The target was an HTH cro/C1-type domain-containing protein from Proteus, or possibly one domain of it.

Target sequence: MKNKKKKIDIKIGHFIRQRRLVLGLNGKDLAEKLNLSQQQISRYERGECSFSFYTLILFLKALDEDINNYIKCFDFESYLNN

Starting antibody Fv, numbered sequentially along each chain: VH: QVQLQESGPGLVKPSETLSLTCTVSGSSLSSYAWHWVRQPPGKGLEGLGVIGVRGNTAYNSALMSRVTISKDNSKSQVSLKMSSLTAADTAVYYCARMSRLLNLDVWGQGTTVTVSS VL: DIQMTQSPSSLSASLGDRVTISCSASQGLDGFLNWYQQKPDGTVKLLIYYAKILHSGVPSRFSGSGSGTDYTLTISSLQPEDIATYYCQQTYGQVPTFGGGTKLEIK

Predicted complex (target, then binder):
């Protein structure tokens, strides 16, 4: 039985996928950078896995991104008010 | 400050190929994705396609057989080519930068292209 | 490509009015929707990204809301400089697409 998806995991996962596509990376390329399987990358990108703060940092670094640029975009307080 | 300037011919004949150039100043070309967007007279904005960081492209499905987007990092230029022009391709053509937040945060002023015999 | 439907196509309102503009998508966007303002001279500026977040320098009278397939842009008190055409754009798909636009005029 799969874990219940959360709105924030879906948003983060989709954002990561879009950044990966902008960089011209396929799922295998990102999997190699993170030492994960392609299946795990797909699960994260679909929001089927929760991101720990550490895991999110690793994904963003693999995408040449800095978490500080995205703190406002991932406004967790606004998501909690749903 | 980032500035984008479109340039190219104002008048082109049907069946010919349109070539436009977007010159970028104040921003690295290699750090962002770049879009071309057009607007026919009296009509809305229509995205033509995007070129990503590694030169990877994606195009509007209605136009993809006729559209090519490329870039030259050393010249800070993004280019649009569109073949087999018809009068329906008459429009203002814009280039735009995609920010790291997946939005078009900087736009050029646009260049008008008229396709007429 | 994801189809975007925007309504109304044009709108006339008085200064100080509350204005709403609607945008719907052919599939769910998970909030990956932006709003742009095009002034009469053709200048295009980003207003709102990720459905609800105001871009830097955008007046607080602008707000965005919505989820799934249905989104709205609201101007709480219309000002003279808000004469423009407004466009939504989805960034959920690999190829972003725009709504048809809403031309806003002052009575």
């Amino acid at each position: 039985m799969k874990n219940k998806k959360k709105k924030i995991d879906i948003k983060i996962g989709h954002f990561i996928r879009q950044r990966r596509l902008v960089l011209g990376l396929n799922g295998k390329d990102l999997a190699e950078k993170l030492n994960l399987s392609q299946q795990q990358i797909s699960r994260y990108e679909r929001g089927e896995c929760s991101f720990s703060f550490y895991t999110l940092i690793l994904f963003l670094k693999a995408l040449d991104e800095d978490i500080n640029n995205y703190i406002k975009c991932f406004d967790f307080e606004s998501y909690l008010n749903n | 400050q980032v500035q984008l300037q479109e340039s190219g011919p104002g008048l082109v004949k049907p069946s010919e190929t349109l070539s436009l150039t977007c010159t970028v100043s104040g921003s690295s070309l290699s750090s962002y994705a770049w879009h071309w967007v057009r607007q026919p007279p009296g009509k809305g904005l229509e995205g033509l396609g995007v070129i990503g960081v590694r030169g990877n492209t994606a195009y509007n499905s209605a136009l993809m057989s006729r559209v090519t987007i490329s870039k030259d990092n050393s010249k800070s230029q993004v280019s649009l080519k569109m073949s087999s022009l018809t009068a329906a391709d008459t429009a203002v053509y814009y280039c735009a930068r995609m920010s790291r937040l997946l939005n078009l945060d900087v736009w050029g002023q646009g260049t008008t292209v008229t396709v007429s015999s | 490509d994801i189809q975007m439907t925007q309504s109304p196509s044009s709108l006339s309102a008085s200064l100080g009015d509350r204005v709403t503009i609607s945008c719907s998508a052919s599939q769910g966007l998970d909030g990956f929707l932006n709003w742009y303002q095009q002034k009469p001279d053709g200048t295009v500026k980003l207003l709102i990204y990720y459905a609800k977040i105001l871009h830097s320098g955008v007046p607080s009278r602008f707000s965005g809301s919505g989820s799934g397939t249905d989104y709205t842009l609201t101007i709480s008190s219309l000002q003279p400089e808000d004469i423009a055409t407004y466009y939504c754009q989805q960034t959920y798909g690999q190829v972003p697409t725009f709504g048809g636009g809403t031309k806003l005029e002052i009575k």

All structures were computer models, and all effects on binding were predicted from their interfaces rather than measured.

## Mutant 1: heavy N56L + light Y50R

Heavy N56, in CDR-H2, hydrogen-bonded to the backbone of target L21 and lay against G24, while light Y50, in CDR-L2, only grazed target C73. With both swaps, computed binding went down sharply. The model gave no reliable placement for the antibody, so new contacts could not be read. Leucine cannot make asparagine's side-chain hydrogen bond, and arginine may have been unwelcome near a hydrophobic surface, but either swap could have been responsible.

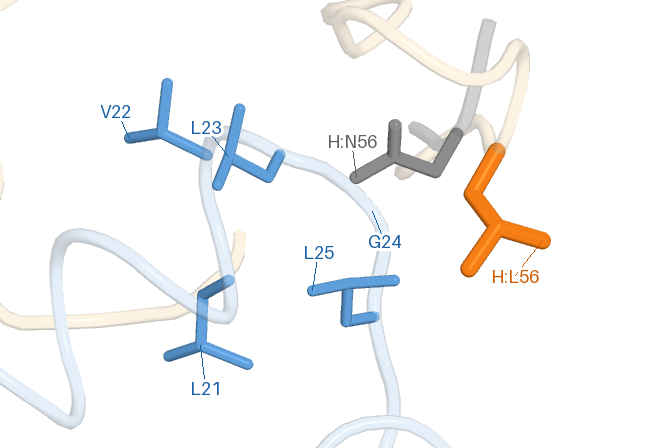
Heavy N56L beside target L21 through L25, with the old side chain gray, the new one orange and the target's residues blue. Here and below, any dashes link polar atoms that lie close in one sampled model; the text counts only contacts that most of the models share.

## Mutant 2: heavy R100H

Heavy R100, in CDR-H3, formed a salt bridge with target E65 and a hydrogen bond to the backbone of D64, but also sat near the like charge of R19. The histidine mutant was predicted to bind about as well as the start and was not kept. Heavy H100 rested against target R19 and E65, with a hydrogen bond to E65 and a backbone one to Y70. Relief from repulsion may have offset the lost salt bridge, though contacts also changed elsewhere.

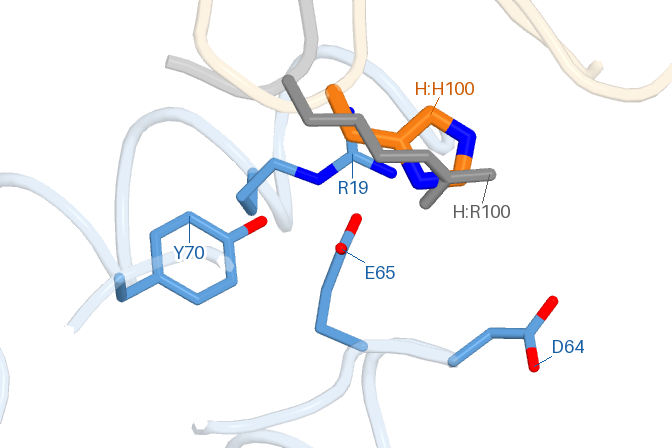
Heavy R100H with target R19, D64, E65 and Y70.

## Mutant 3: light D30H

Light D30, in CDR-L1, lay against target I10. Computed binding went up with histidine, and this became the best design so far. Light H30 touched the same residue, while heavy R54 lost contact with target L25. A largely neutral ring was probably a better neighbor for isoleucine than a carboxylate, which is costly to shield from water.

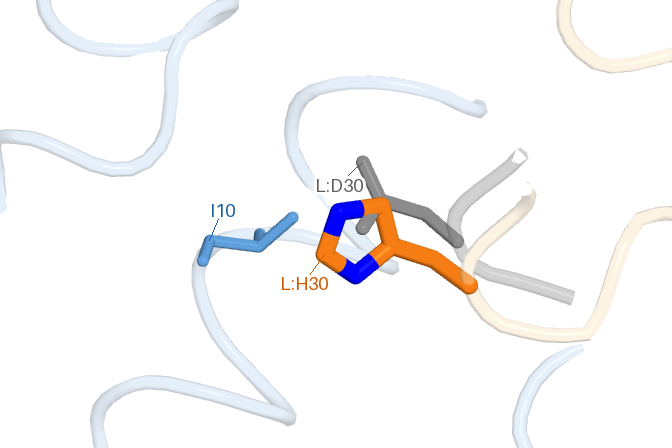
Light D30H next to target I10.

## Mutant 4: light G93E

Light G93, in CDR-L3, made only glancing contact with target Q18. The mutant was predicted to bind better, so the swap joined light D30H in the best design so far. Glutamate was just as peripheral, and the contacts did not explain the gain. It may have restrained the loop or complemented the target's overall positive charge.

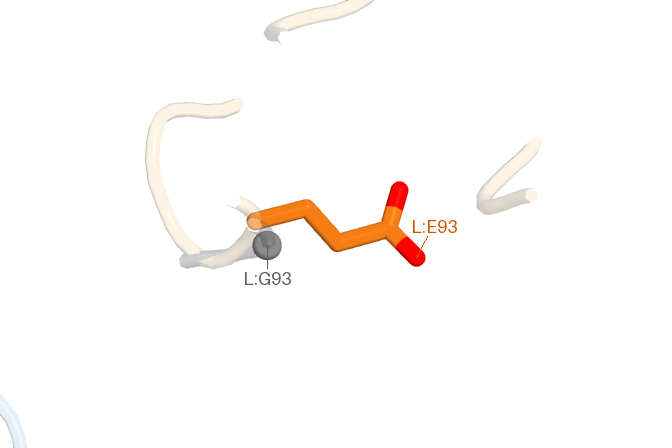
Light G93E, with no target residue close enough to be drawn.

## Mutant 5: heavy R100K + light K52L

Heavy R100 still bonded to target E65 and the D64 backbone, with R19 close by. Light K52, in CDR-L2, brushed target D75. Together the swaps raised computed binding, and both were carried forward.

Heavy K100 formed a salt bridge with target D64 and lay along R19, and neighboring heavy L101 gained contact with target F15. Light L52 had no lasting contact. Lysine may have reached an acidic partner with less repulsion from R19, but neither swap was tested alone.

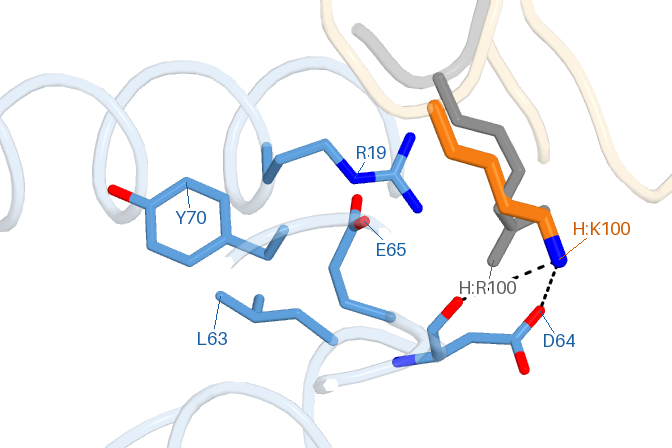
Heavy R100K among target R19, L63, D64, E65 and Y70.

## Mutant 6: light Y92F

Light Y92, in CDR-L3, leaned on target H14 and made backbone hydrogen bonds with H14 and Q18. Without its hydroxyl, the antibody was predicted to bind worse than the best design so far, and tyrosine stayed. Phenylalanine preserved all these contacts, leaving the decline unexplained. A ring with a polar edge may have suited the surroundings of H14 better than a purely hydrocarbon one.

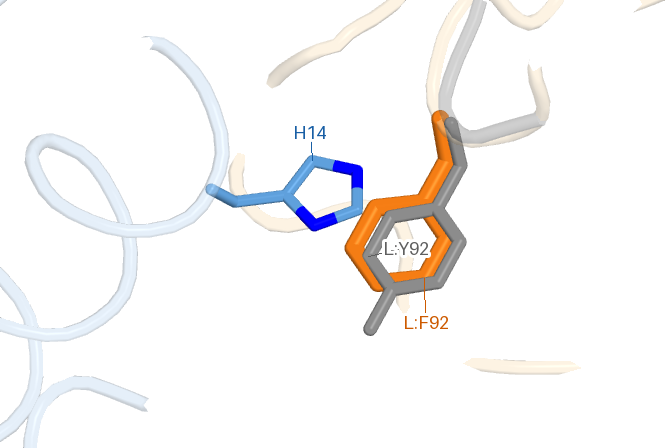
Light Y92F against target H14.

## Mutant 7: heavy M98E

Heavy M98, in CDR-H3, scarcely reached target V22. Computed binding was essentially unchanged by glutamate, and the swap was dropped. Heavy E98 remained at the margin of V22, probably too little involved for its charge to matter.

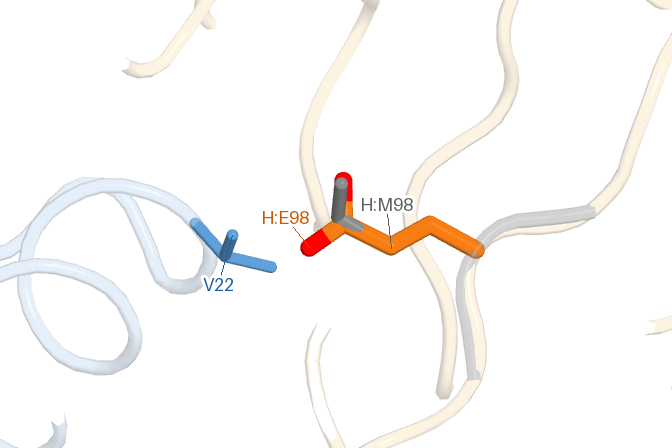
Heavy M98E near target V22.

## Mutant 8: light F32Y

Light F32, in CDR-L1, sat against target K11, H14 and F15, along one helix. Adding a hydroxyl lowered computed binding, so phenylalanine was retained.

Light Y32 kept these contacts and added hydrogen bonds to the backbone of target K11 and F15. Meanwhile, heavy L101 lost target F15 and picked up N69. Helical backbone groups are usually already paired, so the new bonds may have paid too little for burying a hydroxyl and disturbing the hydrophobic cluster.

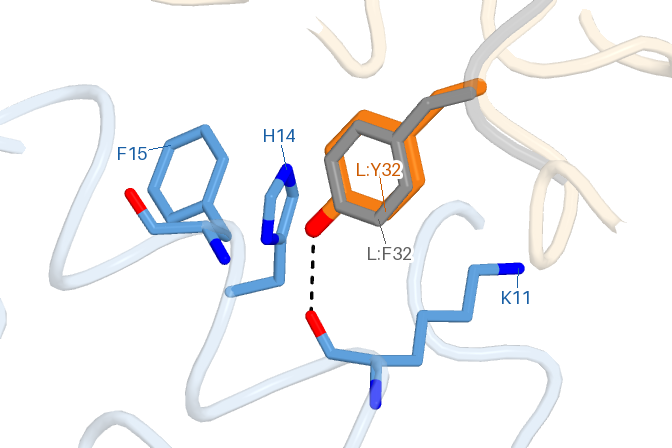
Light F32Y with target K11, H14 and F15.

## Mutant 9: heavy L104F + light Y92H

Heavy L104, in CDR-H3, had no persistent contact with the target, whereas light Y92 lay on target H14 and made backbone hydrogen bonds with H14 and Q18. The double mutant was predicted to bind much like the best design so far, which it did not replace.

Heavy F104 also stayed clear of the target. Light H92 preserved tyrosine's contacts and added a hydrogen bond to target H14, while light Q94 gained a backbone bond to Q18 and heavy M98 settled against V22. This fitted a preference for a polar ring at light 92, although the two swaps could have masked each other.

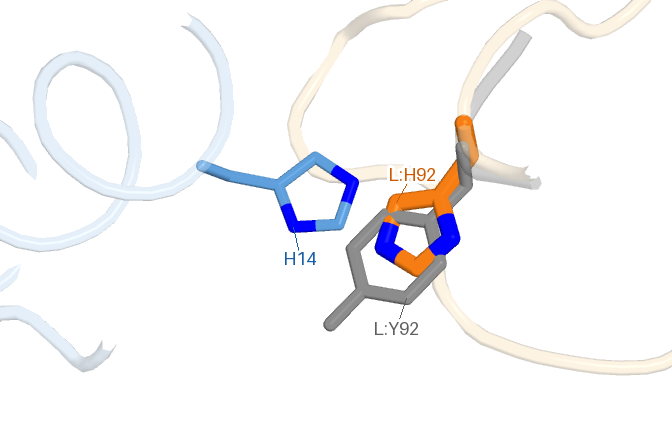
Light Y92H against target H14.

## Mutant 10: heavy G52P

Heavy G52, in CDR-H2, lightly touched target V22. The proline mutant was predicted to bind far worse and was discarded.

Proline pressed against target V22 and G24, and heavy R54 gained a backbone bond with L23. However, heavy N56 lost its hold on target L21 and G24, and heavy K100 lost its salt bridge to D64. The rigid ring probably distorted a loop that needed glycine's small size or flexibility to fit the end of the target helix.

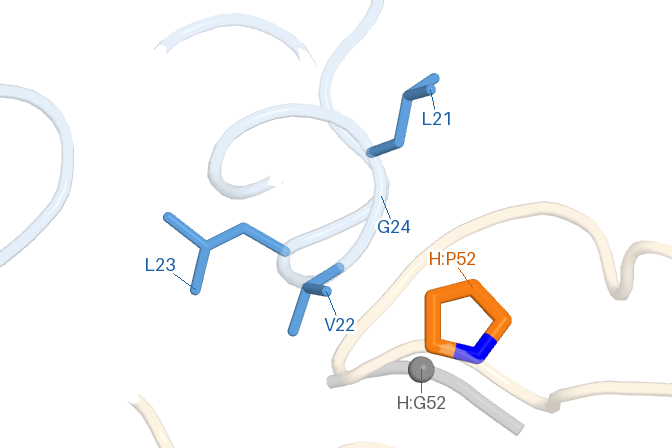
Heavy G52P beside target L21, V22, L23 and G24.

## Mutant 11: heavy R54I + light Y92G

Heavy R54, in CDR-H2, rested on target L23, and light Y92 engaged target H14 and Q18. Computed binding fell steeply, and neither swap was kept.

Heavy I54 touched target G24 instead, light G92 hardly reached its former partners, and heavy L101 lost target F15 and C73. Removing the ring and loosening CDR-L3 was a plausible cause, but the heavy swap may have contributed.

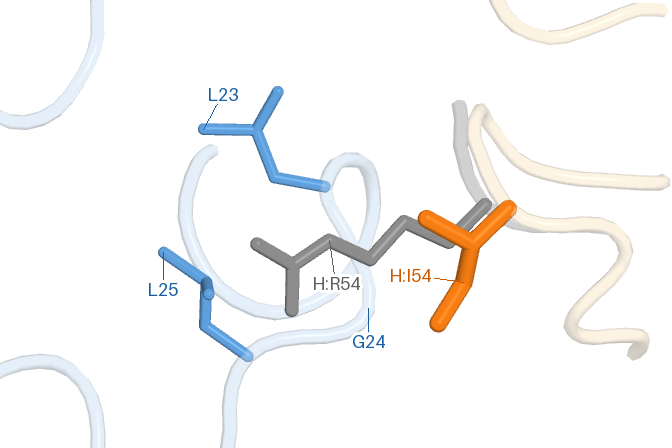
Heavy R54I with target L23, G24 and L25.

## Mutant 12: heavy V53L

Heavy V53, in CDR-H2, shared a backbone-to-backbone hydrogen bond with target V22 and nestled against L23. Leucine was predicted to bind worse, so valine remained. Heavy L53 kept both interactions and added contact with V22, yet heavy L101 lost target F15. The longer side chain may have nudged the target away from CDR-H3.

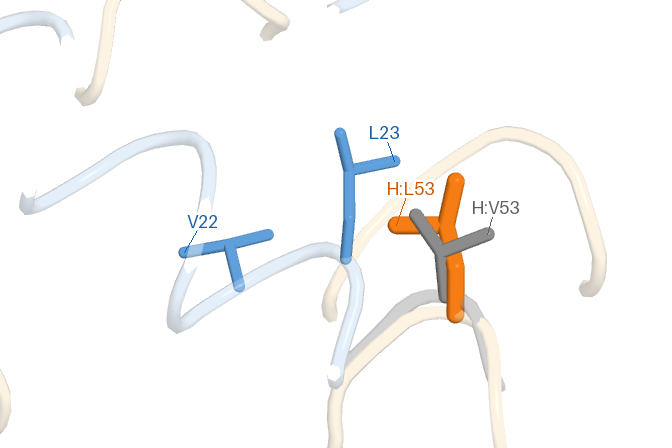
Heavy V53L against target V22 and L23.

## Mutant 13: light H30F

Light H30 was in contact with target I10. Phenylalanine left computed binding about level, and histidine was kept. The new ring met the same isoleucine, suggesting that histidine's earlier advantage came from supplying a ring or removing aspartate's charge, rather than from its nitrogens.

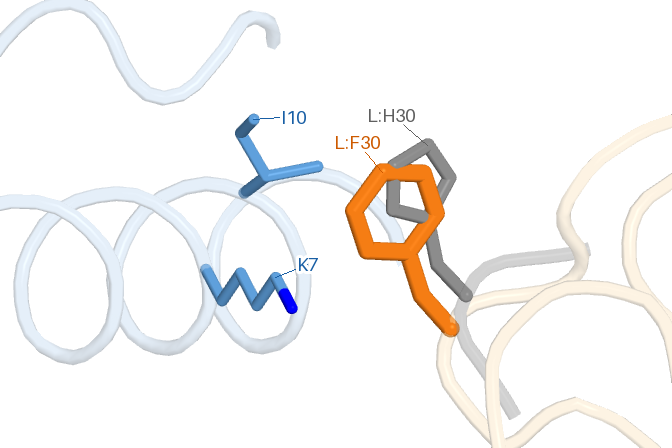
Light H30F near target K7 and I10.

## Mutant 14: heavy R54I + heavy K100W

Heavy R54 touched target L23, while heavy K100 lay along target R19 and paired with D64. This combination was predicted to bind worse and was set aside.

The antibody shifted on the target. Heavy W100 lay against target N69, Y70 and C73, the salt bridge was gone, and heavy L101 lost Y70 and C73. Heavy I54 touched target G24 and L25 and made a backbone bond with L23, while heavy N56 moved its hydrogen bond from L21 to G24. Tryptophan apparently took over the site of heavy L101, though the effect of each swap could not be separated.

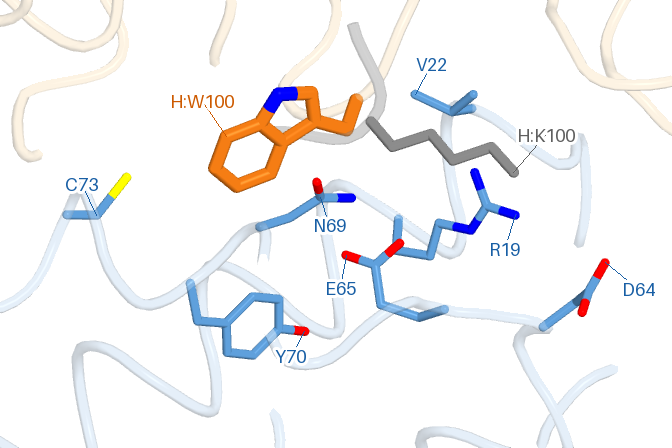
Heavy K100W with target R19, V22, D64, E65, N69, Y70 and C73.

## Mutant 15: light Y92I

Light Y92 held its ring against target H14, with backbone hydrogen bonds to H14 and Q18. Computed binding went down a long way with isoleucine, and the swap was rejected.

Light I92 still touched target H14 but kept only the bond to Q18. Heavy L101 lost target F15 and C73, although heavy A33 gained contact with V22. A branched aliphatic side chain evidently substituted poorly for a flat, polar ring, and the disturbance seemed to spread across the interface.

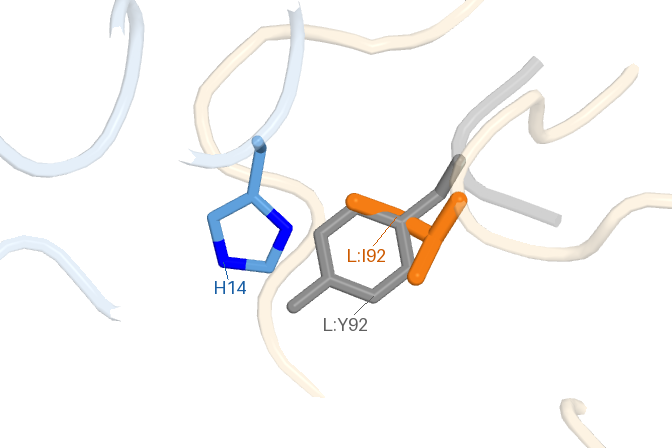
Light Y92I against target H14.

## Mutant 16: light H30Y

Light H30 had target I10 as its partner. With tyrosine, no clear change in binding was predicted, and histidine stayed. Light Y30 reached target K7 as well as I10, but extra contact with a flexible lysine probably offered little.

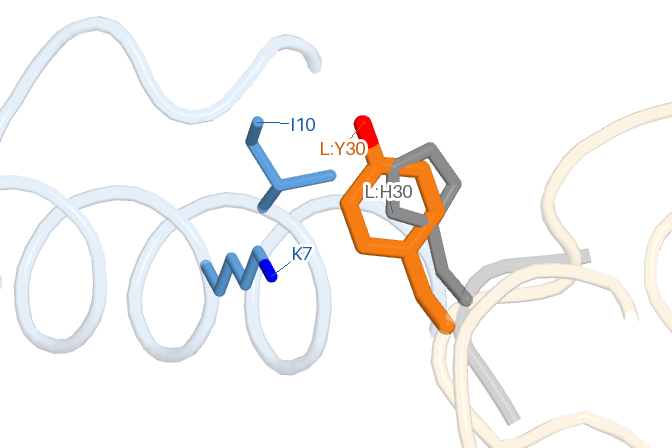
Light H30Y near target K7 and I10.

## The final design

The best design overall was mutant 5, carrying heavy R100K + light D30H + light K52L + light G93E. It was predicted to bind far better than the start, with a confidently modelled interface.

Final sequence: VH: QVQLQESGPGLVKPSETLSLTCTVSGSSLSSYAWHWVRQPPGKGLEGLGVIGVRGNTAYNSALMSRVTISKDNSKSQVSLKMSSLTAADTAVYYCARMSKLLNLDVWGQGTTVTVSS VL: DIQMTQSPSSLSASLGDRVTISCSASQGLHGFLNWYQQKPDGTVKLLIYYALILHSGVPSRFSGSGSGTDYTLTISSLQPEDIATYYCQQTYEQVPTFGGGTKLEIK

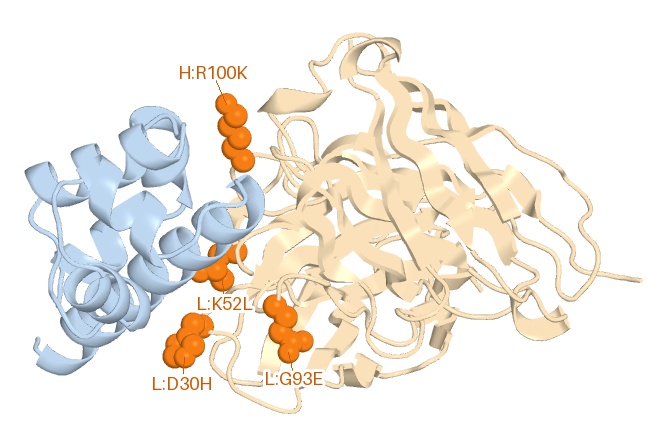
The whole final complex, with the target pale blue, the binder pale orange and the side chains that differ from the start as orange spheres.

## What the target wanted

The predictions favored hydrophobic side chains around target F15, supplied by heavy L101, heavy L102, light F32 and light Y50. Heavy L101 also reached target Y70 and C73, and several mutants with lower computed binding had loosened its contacts. Light 32 did better without a hydroxyl.

Along the helix bearing target I10 and H14, the models preferred rings. Histidine, phenylalanine and tyrosine served about equally at light 30, where aspartate had done worse. Light 92 favored tyrosine, or possibly histidine, over phenylalanine and especially isoleucine. Glutamate beat glycine at light 93, for no evident structural reason.

Around target L21 through G24, the predictions favored a close-fitting CDR-H2, with glycine at heavy 52, compact valine at heavy 53 and, less certainly, the original arginine at heavy 54 and hydrogen-bonding asparagine at heavy 56. Heavy 100 appeared to suit a polar side chain able to reach target D64 or E65, with lysine in the best design.

The changes to avoid were proline or added bulk at heavy 52 and 53, loss of the ring at light 92, and probably tryptophan at heavy 100. New contacts did not raise computed binding when they came at the expense of established ones.